Interviewer: Which surface of the target, a putative acyl carrier protein from bacteria, does this 72-residue minibinder cover? Here are the sequences.

Target: MELHERLEALFREVFDDERLVLTDETTARDISKWDSLAHINLMFSLEQAFGVRFKGNELADMKNIGELKAFLQAQQLR

Starting binder: SLDARVPGELENIVARVASDGYPPEVVEEFRRRLFRDKTDEVRDIVQNNSPGTGYRRVMDLIDDLVEEILNQ

Predicted starting complex, target first:
Amino acid sequence: MELHERLEALFREVFDDERLVLTDETTARDISKWDSLAHINLMFSLEQAFGVRFKGNELADMKNIGELKAFLQAQQLR
Amino acid sequence: SLDARVPGELENIVARVASDGYPPEVVEEFRRRLFRDKTDEVRDIVQNNSPGTGYRRVMDLIDDLVEEILNQ
């Protein structure tokens, strides 16, 4: 499954919103259910789905979904 | 409210540990200690930290608790 589709499915599950649509320009402010608990749970889900480990602020420091995709792609090339 | 969501967050923490492939006995002991001893700490971490710092502190809590269980 393509990276964008994998992320969209993962976000729909974490935020319990089967109609959620991601674009590369989507930000945390675009998703009303994205609070502190959801953020931590999103990080858990991303780590499990992509085999990555966040060190702390990386997800919070990302500008949009496009940056998240770039981060994940960079981790898979290592 | 945050207080109402903390039990669900503890369940998510347990699921995260279970997905790492620890024996069921270890996961069950982790769950017992997490709920018994760490509920207030998890609430404080989530309430009082930025999401990135909160995440790191939750992971430190997980690692410390798993280590305690494995080393007894």

Designer: It covers a mostly helical patch. Target residues L37, I40, M43 and F44 form a hydrophobic strip, bordered by polar D35, S36, N41, E47, Q48 and R53. The binder meets it mainly with helices 1 and 3. Every structure and binding effect we discuss is computed, and none is measured.

Interviewer: Each step makes substitutions in the best binder so far, the parent sequence, and is compared with it. What happens with N12E and R16N?

Designer: Both sit in helix 1. N12 hydrogen-bonds to target N41, while R16 lies against target F44 and R53 and forms a salt bridge with E47. The pair ranks far worse, and no reliable bound arrangement emerges. Disrupting those polar links could explain it, but the two effects cannot be separated here.

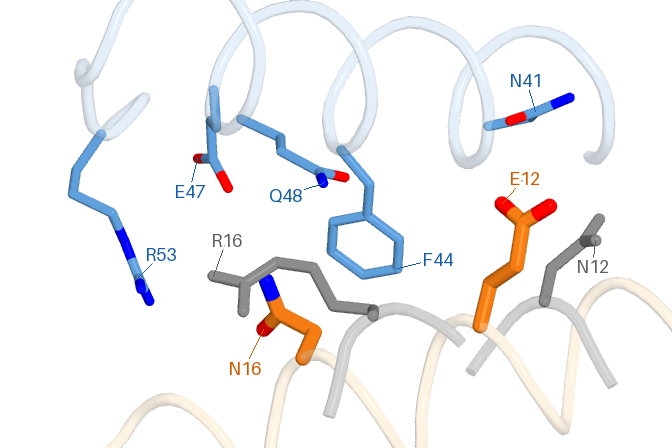
N12E and R16N near target N41, F44, E47 and R53, with old side chains gray, new ones orange and target residues blue. These views use one predicted model apiece and draw its polar contacts as dashes; the text counts only contacts that most of the models share.

Interviewer: What about R16Y together with S19Y?

Designer: This replaces the arginine paired with target E47 and a helix 1 serine that has no steady partner. It is predicted to diminish binding greatly. The binder's placement becomes uncertain; two bulky rings a turn apart may be hard to accommodate, or the salt bridge may be missed.

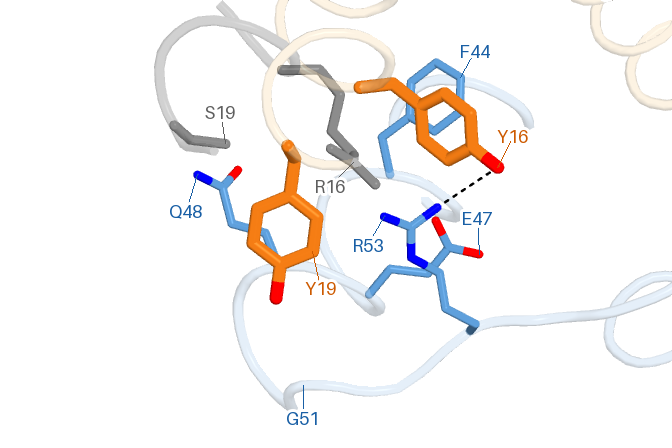
R16Y and S19Y beside target F44, E47, Q48 and R53.

Interviewer: And L2V with V46A?

Designer: L2 in helix 1 and V46 in helix 2 both rest on target L37. The variant ranks worse. V2 only grazes that leucine, while A46 keeps the contact and makes a backbone hydrogen bond to target S36. Binder V58 and M59 also reach target F44, but thinner packing around L37 probably outweighs those gains.

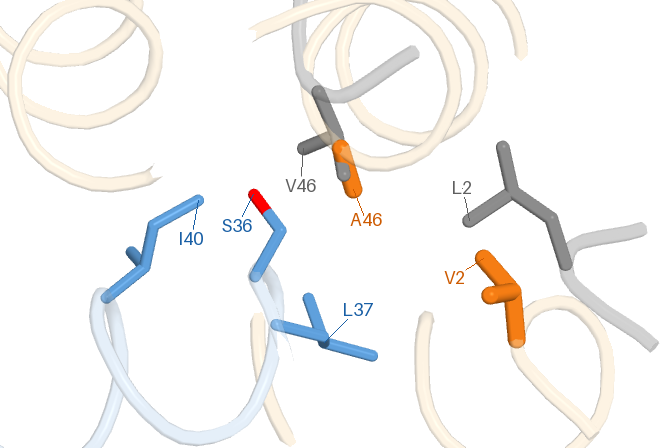
L2V and V46A with target S36, L37 and I40.

Interviewer: How do P23S and Y55F fare?

Designer: P23 is a loop residue with no steady target contact. Y55, in helix 3, touches target I40, M43, F44 and F54 and hydrogen-bonds to E47. This variant ranks better and becomes the parent sequence.

S23 gains no partner, and F55 sits against target H39, I40 and M43 as the binder shifts. Binder I13 and R16 leave target F44 for I40 and M43 respectively. Binder E9 now leans on target N41, while N12 loses its hydrogen bond there. A ring without a hydroxyl may settle more easily on the hydrophobic strip, though P23S could also contribute.

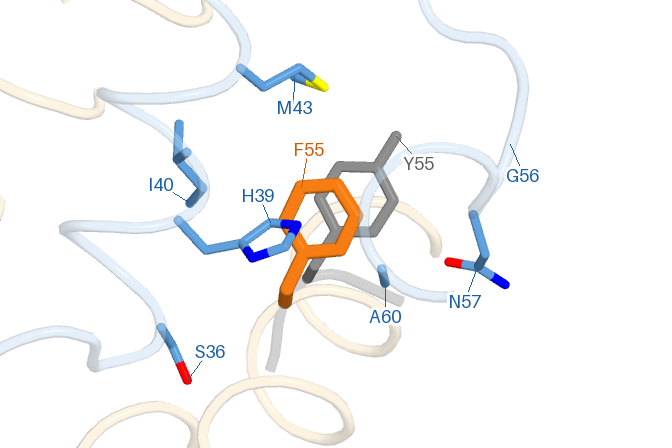
Y55F near target H39, I40 and M43, with the old binder laid onto the new pose.

Interviewer: What does E9D do?

Designer: E9, in helix 1, lies against target L37 and N41. Shortening it is predicted to diminish binding sharply, and the complex cannot be modelled with confidence. Since the charge is unchanged, the likely causes are lost reach and aspartate's poorer fit in helices.

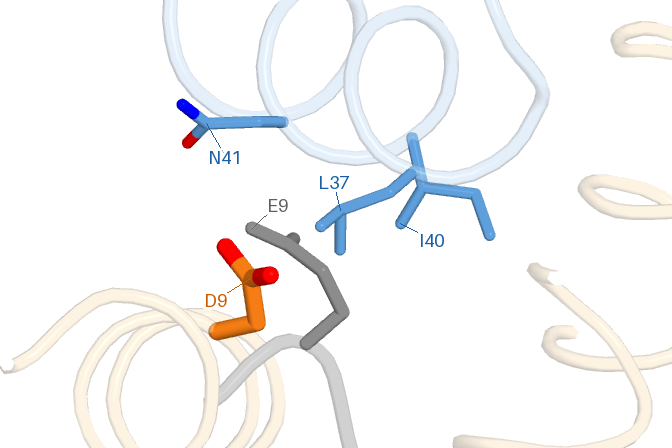
E9D beside target L37, I40 and N41.

Interviewer: And G54A?

Designer: G54, in helix 3, only brushes target S36. Alanine ranks far better, so it joins the parent sequence. It lightly touches target S36 and I40. Binder N12 trades a contact with target F44 for its hydrogen bond to N41, and binder I13 and R16 return to F44. The methyl group adds little contact itself, so I suspect it steadies the helix, as alanine often does in place of glycine, and helps seat the binder.

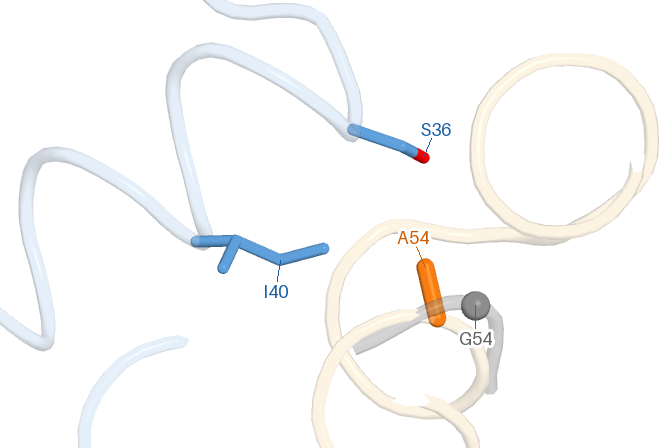
G54A near target S36 and I40, with the old binder laid onto the new pose.

Interviewer: Suppose R5L and F55L come together.

Designer: R5, in helix 1, forms a salt bridge with target D35 and rests on L37. F55 now contacts target I40, M43, F44 and F54. The result ranks far worse. L5 keeps L37 but cannot pair with D35, and L55 touches target H39, I40 and M43 without reaching F44 or F54. Either loss could be responsible.

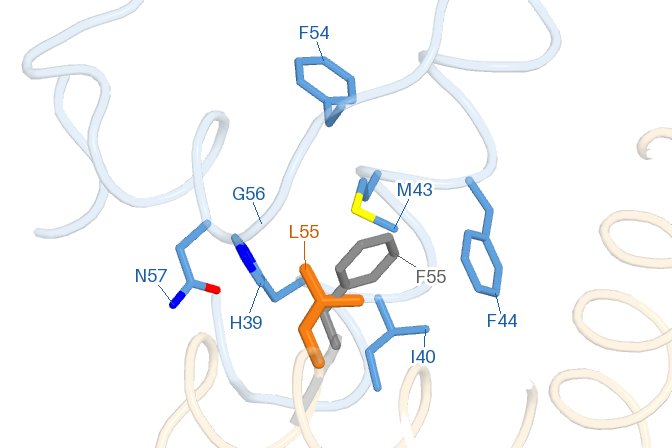
F55L among target H39, I40, M43, F44 and F54.

Interviewer: What about A54I?

Designer: A54 makes only glancing contact with target S36 and I40. Isoleucine is predicted to diminish binding greatly, leaving no dependable pose. Its branched side chain is probably too large for the gap between the helix and the target.

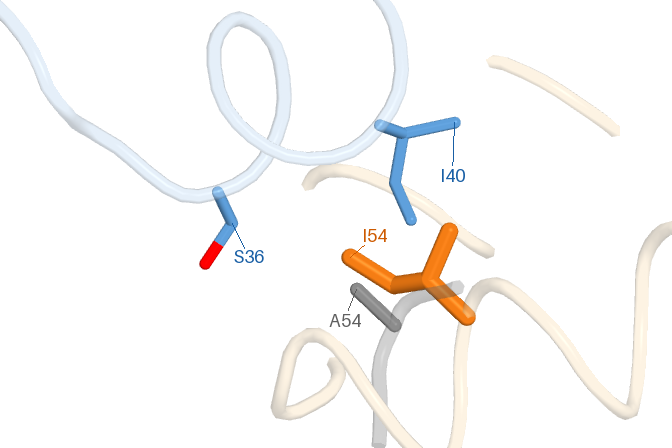
A54I next to target S36 and I40.

Interviewer: How does S19R compare?

Designer: In this parent sequence, S19 hydrogen-bonds to target R53. The ranking hardly moves, and serine stays. R19 lies against target Q48 and hydrogen-bonds to it, while binder M59 loses target F44. The gains and losses appear to cancel.

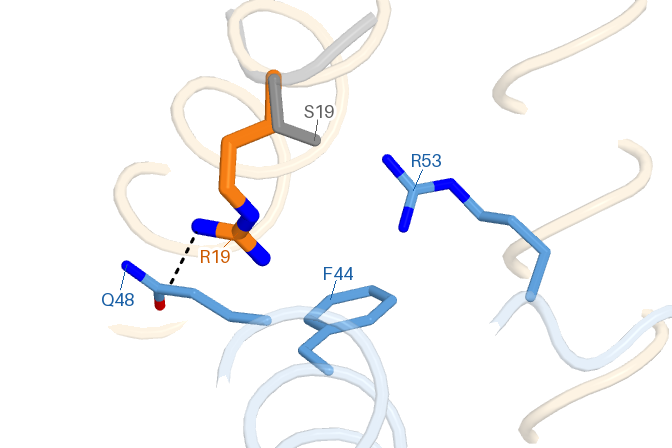
S19R with target F44, Q48 and R53.

Interviewer: And A54Y with F55M?

Designer: These replace the alanine near target S36 and I40 and the ring lying across the hydrophobic strip. Together they rank far worse. No trustworthy arrangement is available to inspect. Crowding at position 54 would agree with the isoleucine result, although losing the ring at 55 may matter too.

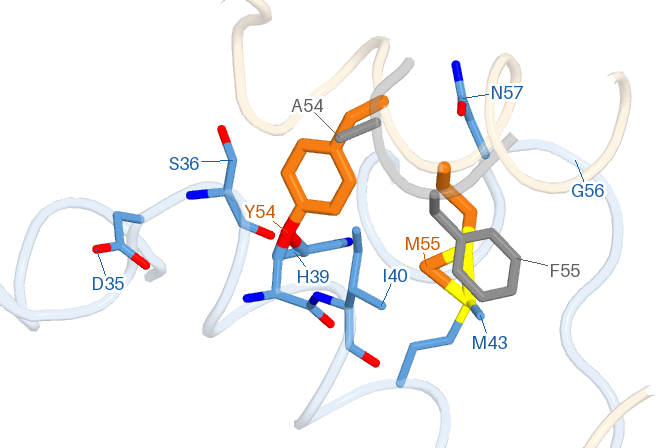
A54Y and F55M near target S36, H39, I40 and M43.

Interviewer: What happens with N49Y?

Designer: N49, in the loop before helix 3, makes a backbone hydrogen bond to target S36. Tyrosine ranks about the same and is not kept. The bond persists, presumably because it does not depend on the side chain.

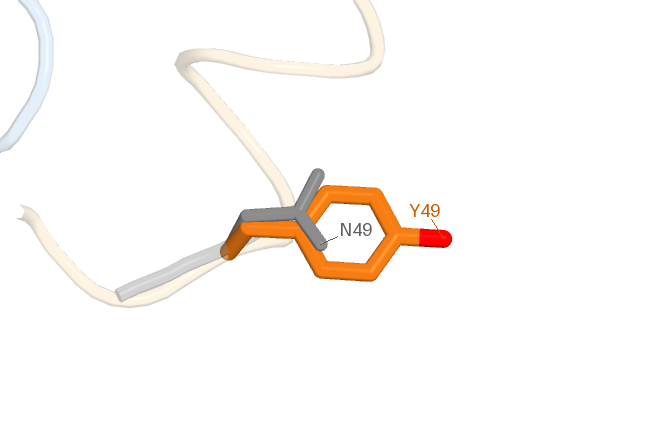
N49Y, with no target residue close enough to be drawn.

Interviewer: And R5E with V6A?

Designer: R5 pairs with target D35 and touches L37, whereas its neighbour V6 has no steady target contact. This step is predicted to diminish binding substantially. Neither new residue holds on to the target, and binder I13 loses target F44, though V46 picks up target S36. Repulsion between E5 and target D35 is a plausible cause, but an effect of V6A cannot be excluded.

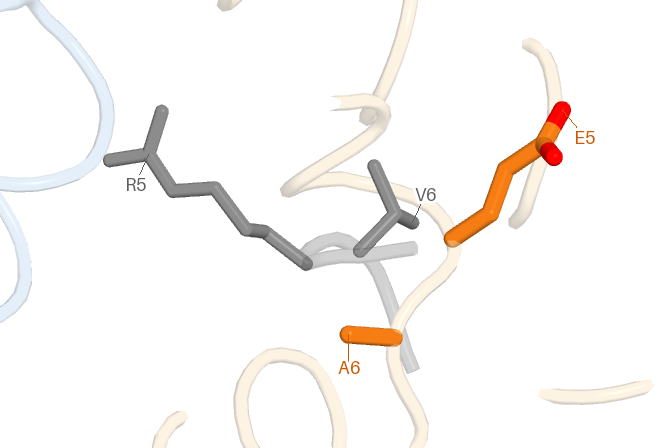
R5E and V6A, with the old binder laid onto the new pose and no target residue close enough to be drawn.

Interviewer: What does R16N do by itself?

Designer: R16 spans target F44 and R53 and pairs its charge with E47. Asparagine ranks far worse. It still touches F44 and hydrogen-bonds to E47, and binder E9 gains contact with target I40 and a hydrogen bond to the N41 backbone. A short neutral side chain seemingly cannot replace the salt bridge, which could also account for the earlier result with N12E.

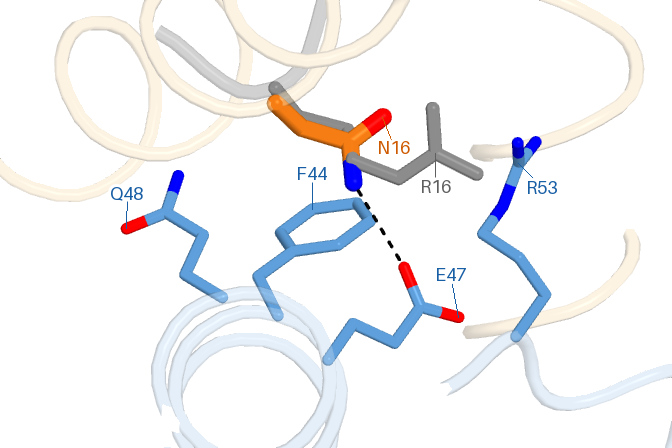
R16N beside target F44, E47, Q48 and R53.

Interviewer: Back in the loop, what about N49R?

Designer: N49 again offers just its backbone bond to target S36. Predicted binding is essentially unchanged, so the parent sequence stands. R49 preserves the bond, while binder A54 settles against target I40 and M59 slips off target F44. The side chain here seems to matter little.

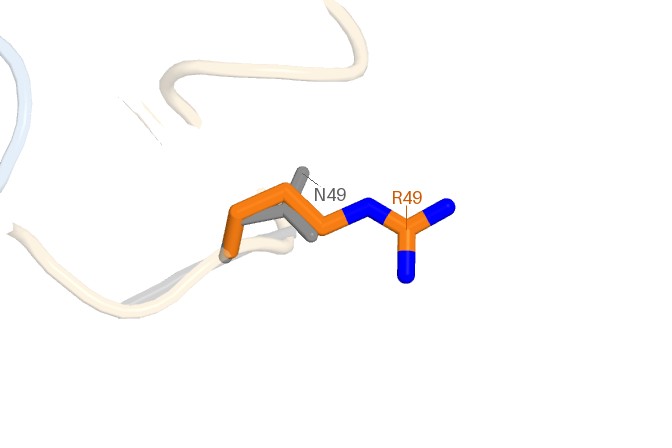
N49R, with no target residue near enough to appear.

Interviewer: How do R16K and F55Y do together?

Designer: R16 supplies the salt bridge to target E47, and F55 covers target I40, M43, F44 and F54. The combination ranks far worse. K16 touches F44 but loses the bridge, while remaining near the positive charge of target R53. Y55 hydrogen-bonds to E47 and loses F54. Binder S19 also switches from target R53 to Q48, and M59 leaves target F44. Positive charge alone may be insufficient at 16, or the hydroxyl may misplace the ring at 55.

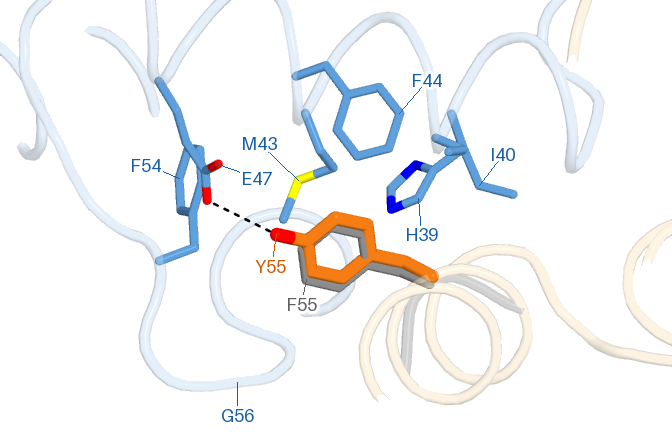
F55Y among target I40, M43, F44, E47 and F54.

Interviewer: And R16Y alone?

Designer: It replaces the arginine that contacts target F44, E47 and R53, and it is predicted to diminish binding steeply. Y16 rests on F44 and hydrogen-bonds to both E47 and R53. Again binder S19 moves to target Q48 and M59 loses F44. As with asparagine, neutral hydrogen bonds look like a poor exchange for the charge pair.

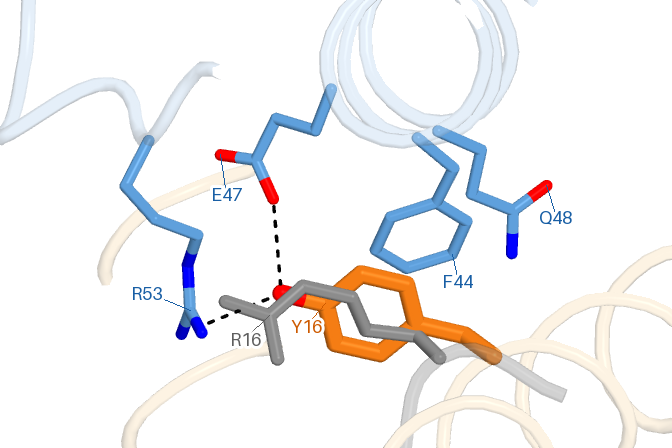
R16Y near target F44, E47, Q48 and R53.

Interviewer: What comes of E9L with S19R?

Designer: E9 lies against target L37, and S19 hydrogen-bonds to target R53. The pair is predicted to boost binding and becomes the parent sequence. L9 contacts both target L37 and I40, R19 touches and hydrogen-bonds to target Q48, and binder V46 gains target S36. Because S19R alone makes little difference on the same parent, E9L probably drives the gain, by placing a nonpolar side chain against the hydrophobic strip.

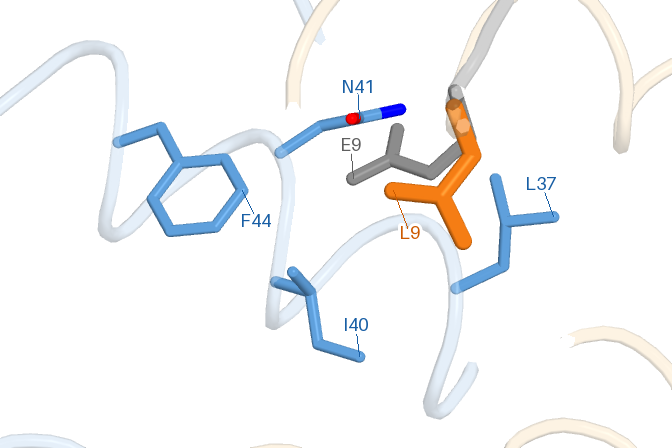
E9L with target L37, I40, N41 and F44.

Interviewer: What about R16W with F55V?

Designer: R16 still contacts target F44, E47 and R53, and F55 now reaches target G56 as well as I40, M43, F44 and F54. The variant ranks worse and is dropped. W16 keeps F44 and R53 but offers E47 only a hydrogen bond, while V55 touches just M43. The lost salt bridge and the reduced packing may both contribute.

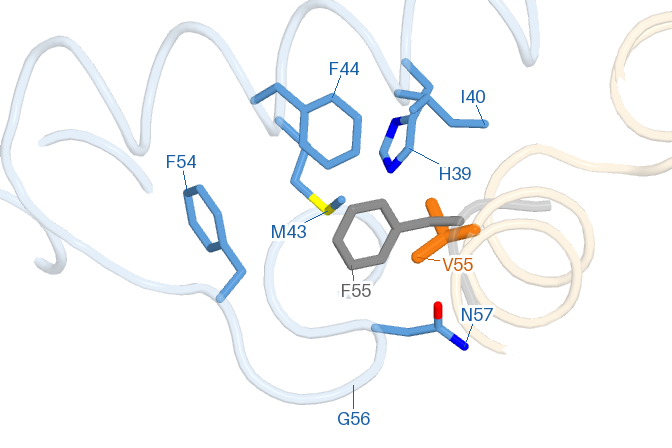
F55V among target I40, M43, F44, F54 and G56.

Interviewer: Which design is best overall?

Designer: The one carrying E9L, S19R, P23S, G54A and Y55F. It ranks far better than the start, and its interface is predicted with confidence.

Final binder: SLDARVPGLLENIVARVARDGYSPEVVEEFRRRLFRDKTDEVRDIVQNNSPGTAFRRVMDLIDDLVEEILNQ

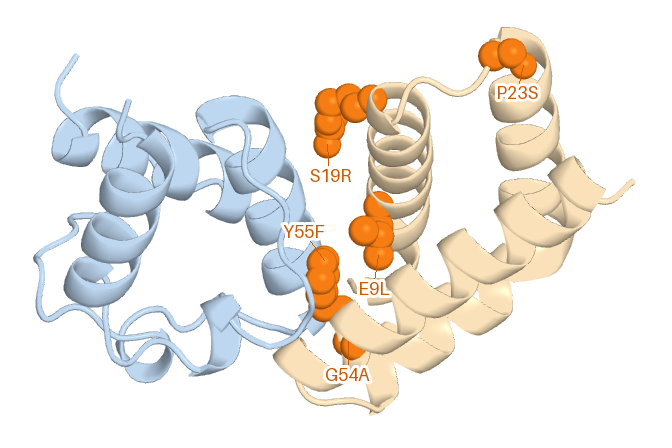
The whole final complex, with the target pale blue, the binder pale orange and side chains that differ from the start as orange spheres.

Interviewer: So what does this target want from a binder?

Designer: The predictions favor nonpolar cover for the hydrophobic strip. That means phenylalanine at binder position 55 over target I40, M43, F44 and F54, and leucine at 9 against target L37 and I40. Binder L2 and V46 surround L37, while I13 and M59 meet F44. At the edges, they favor arginines at 5 and 16, paired with target D35 and E47, with binder N12 hydrogen-bonding to target N41 in between. The evidence for R16 is the more direct, since positions 5, 12 and 55 change only alongside others.

At binder position 54, alanine is favored over both glycine and bulky isoleucine. Position 49 tolerates tyrosine or arginine, and 19 takes serine or arginine. The predictions argue against shortening the side chain at 9 to aspartate, crowding 54, giving up the phenyl ring at 55, or trading either arginine's salt bridge for neutral contacts.